An antibody approaching this site had two kinds of chemistry to satisfy: a helix and loop dotted with acidic side chains, and neighboring strands made largely of alanine, threonine and valine. The target was a halobacterial output domain-containing protein from Natrialbaceae, or possibly one domain of it. All structures and binding effects described here were computed, not measured in a laboratory.

Target sequence: MTNTDPRSPAERMDSFAAEVDTLDGAAATSHDREVSVTVVEKESNLSVDLRSVFETATRYGMVAFDGDAASNKAELHFKPADVVFDGDYDV

Starting antibody Fv, numbered sequentially along each chain: VH: QVELVQSGAEVKKPGESLKISCKGSGYTFADYWIGWVRQAPGKGLEWMGIILDGKSIIRYSPSFQGQVTISADKSISTAYLQWSSLKASDTAMYYCARTRLPNRVIGLAYWGQGTLVTVSS VL: DIALTQPASVSGSPGQSITISCTGTSSDDANLNFISWYQQHPGKAPKLMIYEVSKRLSGVSNRFSGSKSGNTASLTISGLQAEDEADYYCSSTDIAYKTQVFGGGTKLTVL

In silico complex, binder last:
């Protein structure tokens, strides 16, 4: 349960984004504290493409916290799982 | 220091084969995408394709699929662009370029000096 | 399937600001999140200036800025200088096929 990955959250974000860029139908945009992933339908349906993205996120300890979806595309926003989400501070 | 050095200019006849090279140094070759970009005389840039040798991934522009072969030999940090039968319309400057970050495909940040290929009777 | 349309030329005087547009065809909103901008001087290889719409590569002057609205990305060059005279290309990824495309290019003339 504790994070035993020797990589920092920033390194995990970078590695996650890099691996997403190798997946068909997906591309990543890196931001200061999140990675945005765009997924589009091509020859396979959107759910197959999304499964690949979520499997990759699991390998890097990344969790989705926001997103938009349509029938042929989705945009998802990921953060490292060990980072406090917005709203924890209701500040 | 990241550097991409391309093979020298080529003058060929239609129907001849050709293989041009792009040797990278100053980084771990297999971890970065290398793209090939064509520029015909007086014309704009055309994306031809890209290779990530460490994951055995090659992608081609639809316009160049089946027209050229992209390959690499990581043991000598070299990417290649190859034609089996050149056409006069292949006359152009050919650039190789490396992406900015490992495995990331967006942004061709480091460019070779270009290889001018002239195909004429 | 993606195509990027740029004006063939733009011009401005030293000290002015100019904007070069890059418009996608069809419903390209997702692809436009991955716009890059390149500068190419005559006889030289292209130079990456901007990636991911608005991120400047290290060492690129803050006179260069990128933005996007709807299906159009824009490169804005403020305080025009003679050395800004060059060809400018936008580029984006076709997410569905993992390919890239360049716009047709814009020649900037500094008057």
């Amino acid at each position: 349960m504790t994070n035993t990955d020797p990589r920092s959250p920033a390194e995990r974000m970078d590695s996650f984004a890099a691996e997403v860029d190798t997946l068909d139908g997906a591309a990543a945009t890196s931001h200061d504290r999140e990675v945005s992933v765009t997924v589009v339908e091509k020859e396979s349906n959107l759910s197959v493409d999304l499964r690949s993205v979520f499997e990759t996120a699991t390998r890097y300890g990344m969790v989705a916290f926001d997103g938009d979806a349509a029938s042929n595309k989705a945009e998802l926003h990921f953060k490292p799982a060990d980072v406090v989400f917005d709203g924890d501070y209701d500040v | 220091q990241v550097e991409l050095v391309q093979s020298g200019a080529e003058v060929k006849k239609p129907g001849e084969s050709l293989k041009i090279s792009c040797k990278g140094s100053g980084y771990t070759f297999a971890d970065y995408w290398i793209g090939w970009v064509r520029q015909a005389p007086g014309k704009g840039l055309e994306w031809m394709g890209i290779i990530l040798d460490g994951k055995s991934i090659i992608r081609y522009s639809p316009s160049f699929q089946g027209q050229v072969t992209i390959s690499a030999d990581k043991s000598i940090s070299t990417a290649y662009l190859q034609w089996s039968s050149l056409k006069a319309s292949d006359t152009a400057m050919y650039y190789c370029a490396r992406t900015r970050l490992p495995n990331r495909v967006i942004g061709l940040a480091y460019w070779g000096q270009g290889t001018l290929v002239t195909v004429s009777s | 399937d993606i195509a990027l349309t740029q004006p063939a030329s733009v011009s401005g005087s030293p000290g002015q600001s100019i904007t070069i547009s890059c418009t996608g065809t069809s419903s390209d909103d997702a692809n436009l999140n991955f716009i890059s901008w390149y500068q190419q001087h005559p006889g030289k290889a292209p130079k990456l200036m901007i990636y991911e719409v608005s991120k400047r590569l290290s060492g690129v002057s803050n006179r260069f800025s990128g933005s996007k609205s709807g299906n159009t990305a824009s490169l804005t060059i403020s305080g025009l200088q003679a050395e800004d005279e060059a060809d400018y290309y936008c580029s984006s990824t076709d997410i569905a096929y993992k390919t890239q495309v360049f716009g047709g290019g814009t020649k900037l003339t500094v008057l």

Each design was made from the best one so far, called the template, and compared with it.

Changing N to D at light-chain position 33 left predicted binding about the same. Neither side chain kept a steady contact with the target from this spot in CDR-L1, and the asparagine stayed.

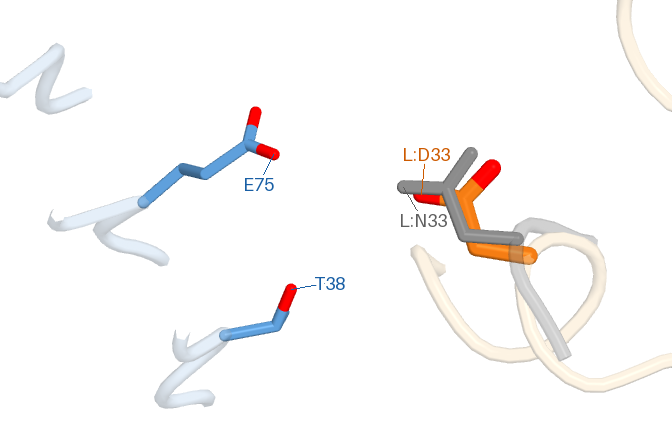
Light-chain N to D at position 33 with target T38 and E75, showing the old side chain in gray, the new one in orange and target residues in blue. Each close-up shows one of several predicted models, with close polar atoms joined by dashes; some don't hold up in repeat predictions, and the text doesn't count them.

A design pairing N to S at heavy-chain position 103 with I to Y at light-chain position 95 was expected to be a far weaker binder. Heavy-chain N103 had rested on target A18, while light-chain I95 covered target G25, A26, A27, T38 and V40. The variant could not be placed reliably. Tyrosine may have fitted that patch poorly, though neither mutation was tested alone.

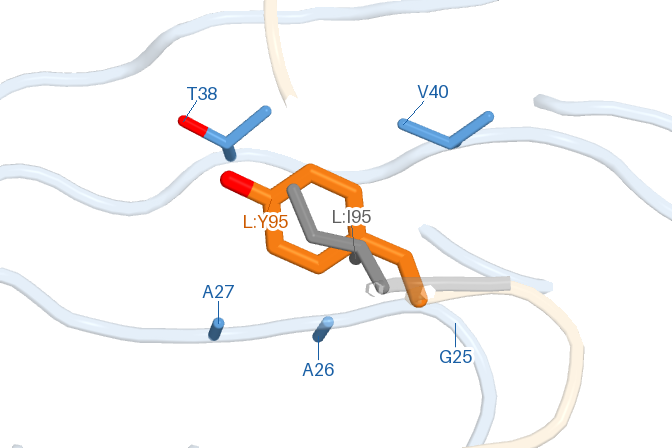
Light-chain I to Y at position 95, with target G25, A26, A27, T38 and V40.

Two heavy-chain mutations, N to R at position 103 and V to A at position 105, were together computed to be neutral. Arginine kept the contact with target A18. Alanine only grazed target D21, where valine had both packed and made a backbone hydrogen bond. The template was unchanged.

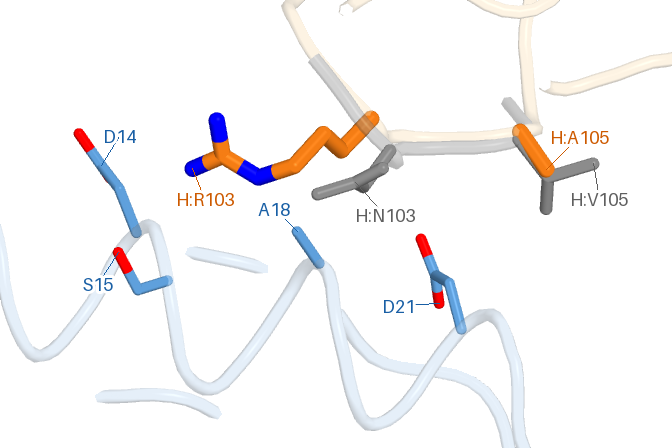
Heavy-chain N to R at position 103 and V to A at position 105, with target A18 and D21.

With L to Y at heavy-chain position 52, predicted binding hardly moved. Both residues just brushed target T22. Elsewhere, light-chain D29 gained a salt bridge to target K73 and light-chain A96 settled against target K42, without evident benefit, so leucine remained.

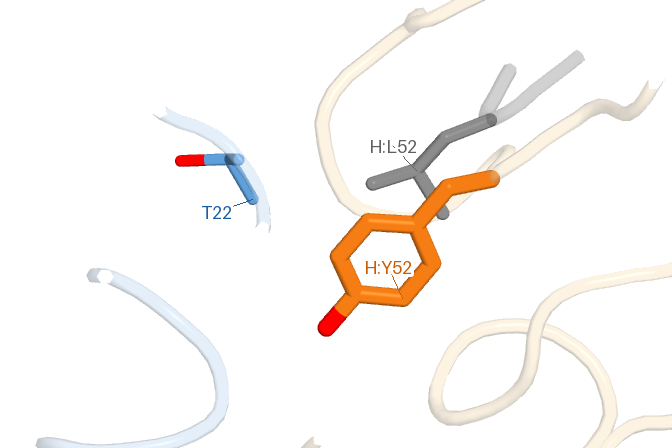
Heavy-chain L to Y at position 52, with target T22.

A to V at light-chain position 96 was computed to be highly unfavorable. Alanine had made only glancing contact with target G25, V40, E41 and K42, and the valine design had no dependable binding geometry. Branching close to the backbone may have disturbed CDR-L3, but the contacts did not establish a cause.

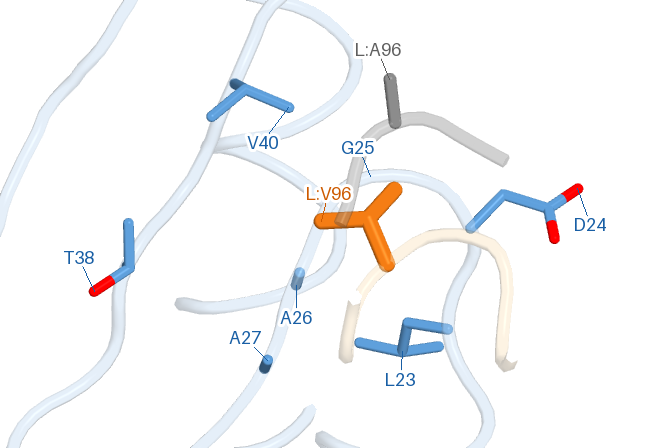
Light-chain A to V at position 96, overlaid on the template's pose, with target G25, A26 and V40.

Predicted binding was weaker with A to D at light-chain position 96. Alanine's light contacts gave way to an uncertain pose, so the nearby positive charge of target K42 apparently was not enough to make an acid suitable here.

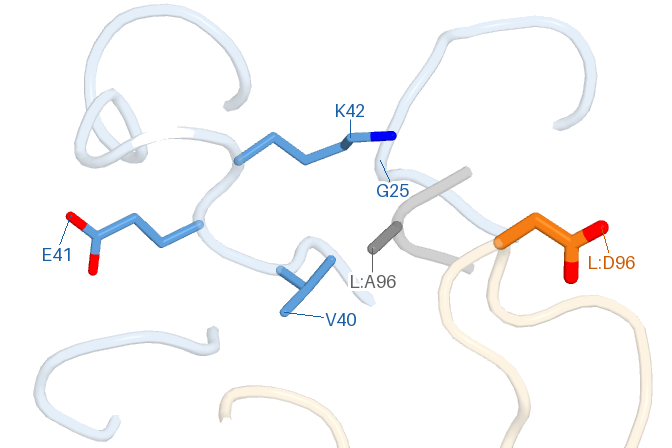
Light-chain A to D at position 96, with target G25, V40, E41 and K42.

G to D at heavy-chain position 54 made no appreciable difference to predicted binding. Neither residue engaged the target consistently. The salt bridge from light-chain D29 to target K73 appeared again, but the mutation was not kept.

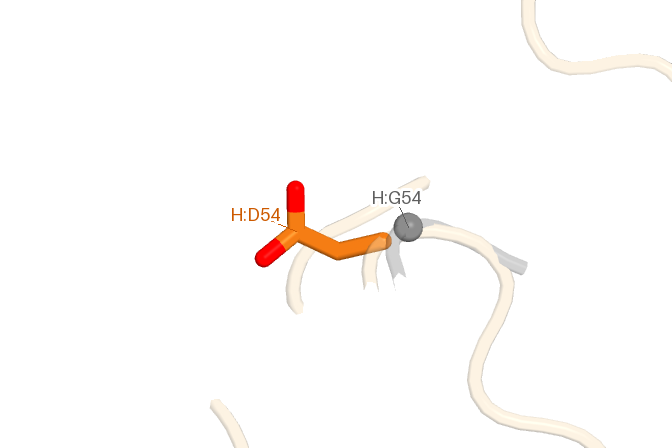
Heavy-chain G to D at position 54, with no target residue near enough to draw.

Combining K to R at heavy-chain position 55, R to P at heavy-chain position 104 and N to S at light-chain position 31 was computed to be unfavorable. No trustworthy pose emerged. Of the replaced residues, heavy-chain R104 had done the most: it lay against target A17 and A18, formed a salt bridge with D21, and hydrogen-bonded to S30 and the A28 backbone. Proline lacks both charge and hydrogen-bond donors, making it the likeliest cause, though an unproven one.

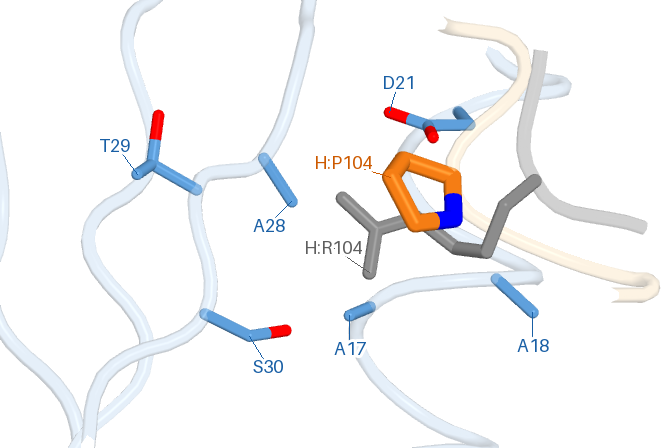
Heavy-chain R to P at position 104, overlaid on the template's pose, with target A17, A18, D21, A28 and S30.

A design with three heavy-chain mutations, K to R at position 55, N to R at position 103 and V to L at position 105, was expected to be a stronger binder. R55 formed a salt bridge with target E19, which lysine had scarcely reached. R103 lay against target T22 as well as A18, and L105 preserved valine's packing and backbone hydrogen bond with target D21. Light-chain D29 also paired with target K73. Arginines plausibly suited the acidic helix, but the gain belonged to the trio, which became the new template.

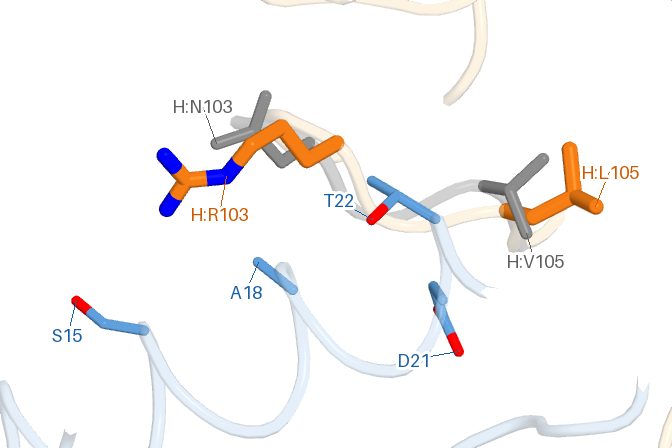
Heavy-chain N to R at position 103 and V to L at position 105, with target S15, A18, D21 and T22.

After R to K at heavy-chain position 55, R to N at heavy-chain position 104 and A to K at light-chain position 96, predicted binding was far weaker. The arginines had formed salt bridges with target E19 and D21, and the alanine now shared a backbone hydrogen bond with target G25. With all three replaced and the pose unresolved, the loss could not be assigned to one mutation.

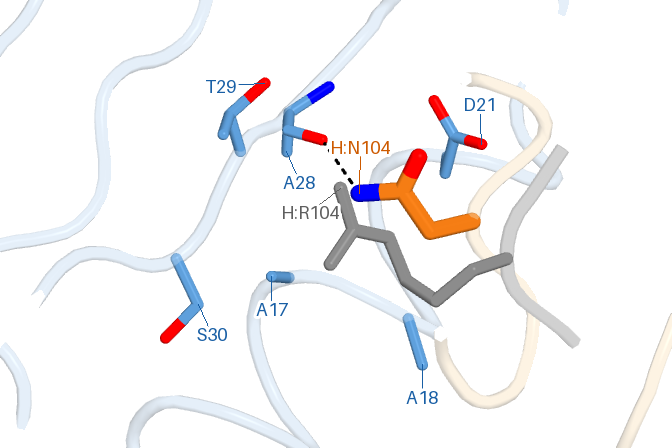
Heavy-chain R to N at position 104, with target A17, A18, D21, A28 and S30.

On its own, R to K at heavy-chain position 104 was computed to be roughly neutral. Lysine retained the packing on target A17 and A18, the salt bridge with D21 and the hydrogen bond to the A28 backbone, giving up only the bond to S30. A long, positive side chain seemed to be the main requirement. The template kept arginine.

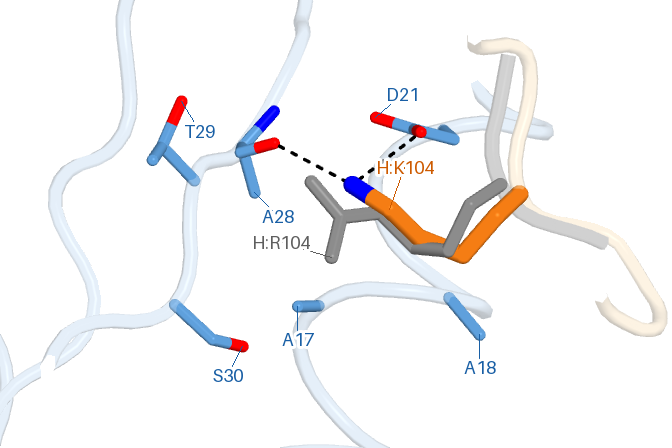
Heavy-chain R to K at position 104, with target A17, A18, D21, A28 and S30.

Two light-chain mutations, I to M at position 95 and K to N at position 98, gave a design expected to be a weaker binder. Methionine lost isoleucine's packing and backbone hydrogen bond with target G25. Lysine had bonded to the backbone of target D21, L23 and A26, whereas the shorter asparagine bonded to D24 and G25. Meanwhile, heavy-chain R104 lost its packing on the helix and ceded the target D21 salt bridge to heavy-chain R103, suggesting a wider disturbance.

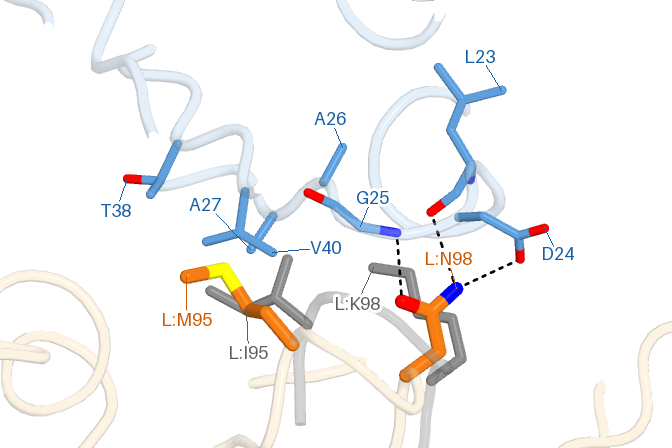
Light-chain I to M at position 95 and K to N at position 98, with target L23 through A27, T38 and V40.

T to L at light-chain position 93 was computed to be favorable and was carried forward. Threonine had no lasting target contact, and leucine only skimmed target A27, but light-chain F34 gained a contact with target T29. The larger nonpolar side chain may have helped indirectly, by supporting nearby interface residues.

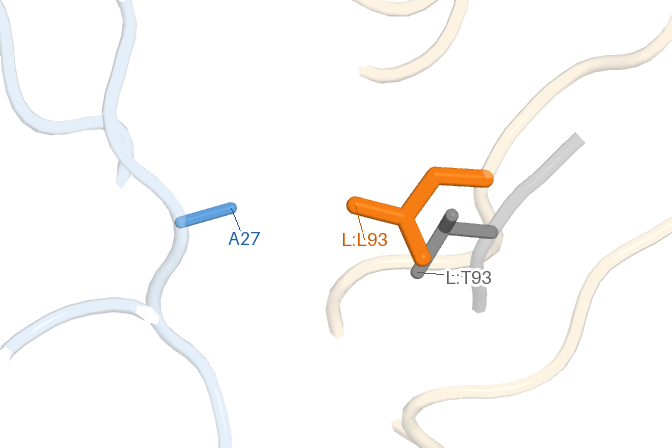
Light-chain T to L at position 93, with target A27.

With I to L at light-chain position 95 and A to Y at light-chain position 96, predicted binding was stronger. Leucine covered the same patch as isoleucine and added target V39. Tyrosine lay against target K42, as alanine had in this template, and gained a backbone hydrogen bond to it, while light-chain Y97 lost its contact there. Either mutation could have improved the fit, and both entered the template.

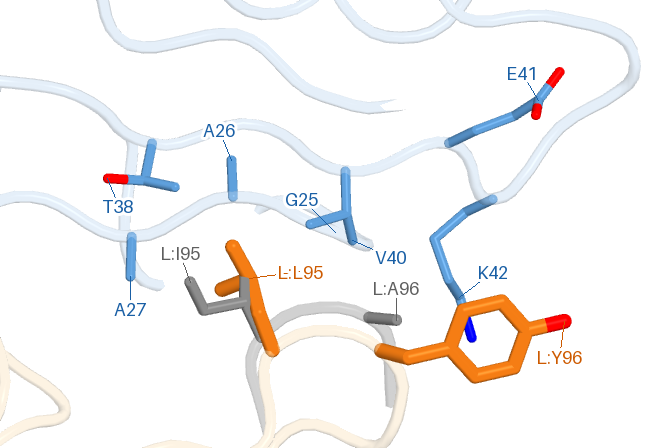
Light-chain I to L at position 95 and A to Y at position 96, with target G25, A27, T38, V40 and K42.

F to V at light-chain position 34 produced what was expected to be a much weaker binder. The ring had spanned target A27, A28, T29 and T38, while valine hardly reached T29. Light-chain L95 also lost contact with target G25, A26 and V39. These small target side chains probably needed a broad partner to cover them.

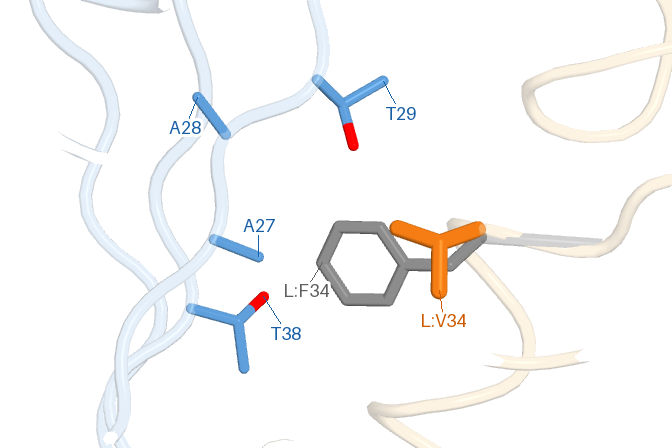
Light-chain F to V at position 34, with target A27, A28, T29 and T38.

Together, I to N at heavy-chain position 57, R to I at heavy-chain position 103 and F to M at light-chain position 34 were computed to be very unfavorable. The isoleucine had rested on target T22, the arginine had contacted A18 and T22 and paired with E19, and the phenylalanine had covered the strands. Changing both regions at once may have been too much, but the model was too uncertain to show new contacts.

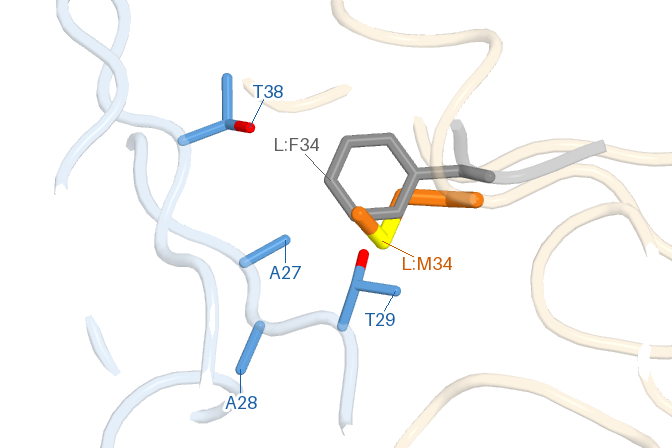
Light-chain F to M at position 34, with target A27, A28, T29 and T38.

Y to F at light-chain position 96 left predicted binding essentially unchanged. Phenylalanine kept the packing and backbone hydrogen bond with target K42, so the hydroxyl appeared dispensable. Tyrosine was retained.

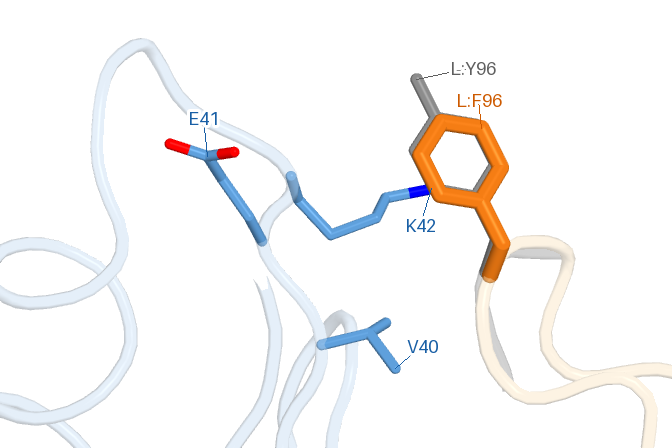
Light-chain Y to F at position 96, with target V40, E41 and K42.

The best design overall carried heavy-chain R55, R103 and L105 with light-chain L93, L95 and Y96. Its interface was modelled with confidence, and it was expected to be a far stronger binder than the starting antibody.

Its sequence: VH: QVELVQSGAEVKKPGESLKISCKGSGYTFADYWIGWVRQAPGKGLEWMGIILDGRSIIRYSPSFQGQVTISADKSISTAYLQWSSLKASDTAMYYCARTRLPRRLIGLAYWGQGTLVTVSS VL: DIALTQPASVSGSPGQSITISCTGTSSDDANLNFISWYQQHPGKAPKLMIYEVSKRLSGVSNRFSGSKSGNTASLTISGLQAEDEADYYCSSLDLYYKTQVFGGGTKLTVL

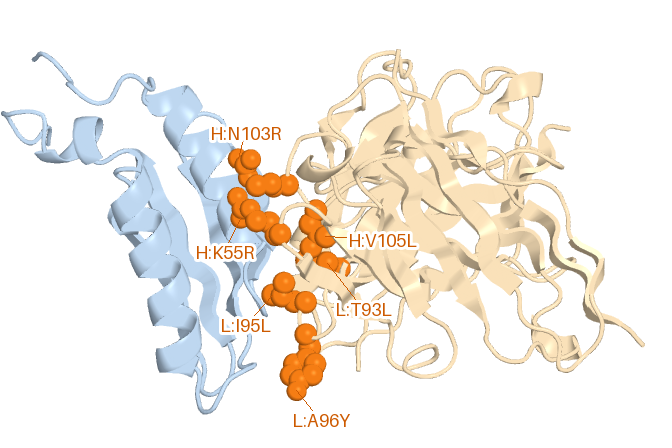
The whole final complex, with the target in pale blue, the antibody in pale orange and side chains that differ from the start as orange spheres.

Against the target's acidic helix and loop, the predictions favored long, positive side chains: heavy-chain R55 and R103 at target E19, arginine or lysine at heavy-chain position 104 for target D21, and light-chain K98 for the nearby target backbone. Heavy-chain R59 paired with target D24 but was never varied, while heavy-chain I57 and L105 supplied packing on the helix.

Over the strands, they favored nonpolar and aromatic light-chain residues: F34, leucines at positions 93 and 95, and tyrosine or phenylalanine at position 96 against target K42. The clearest things to avoid were valine at light-chain position 34 and valine or aspartate at light-chain position 96. Removing the charge from heavy-chain position 104 or light-chain position 98, or putting tyrosine at light-chain position 95, also accompanied weaker predicted binding, although those changes were only tried alongside other mutations.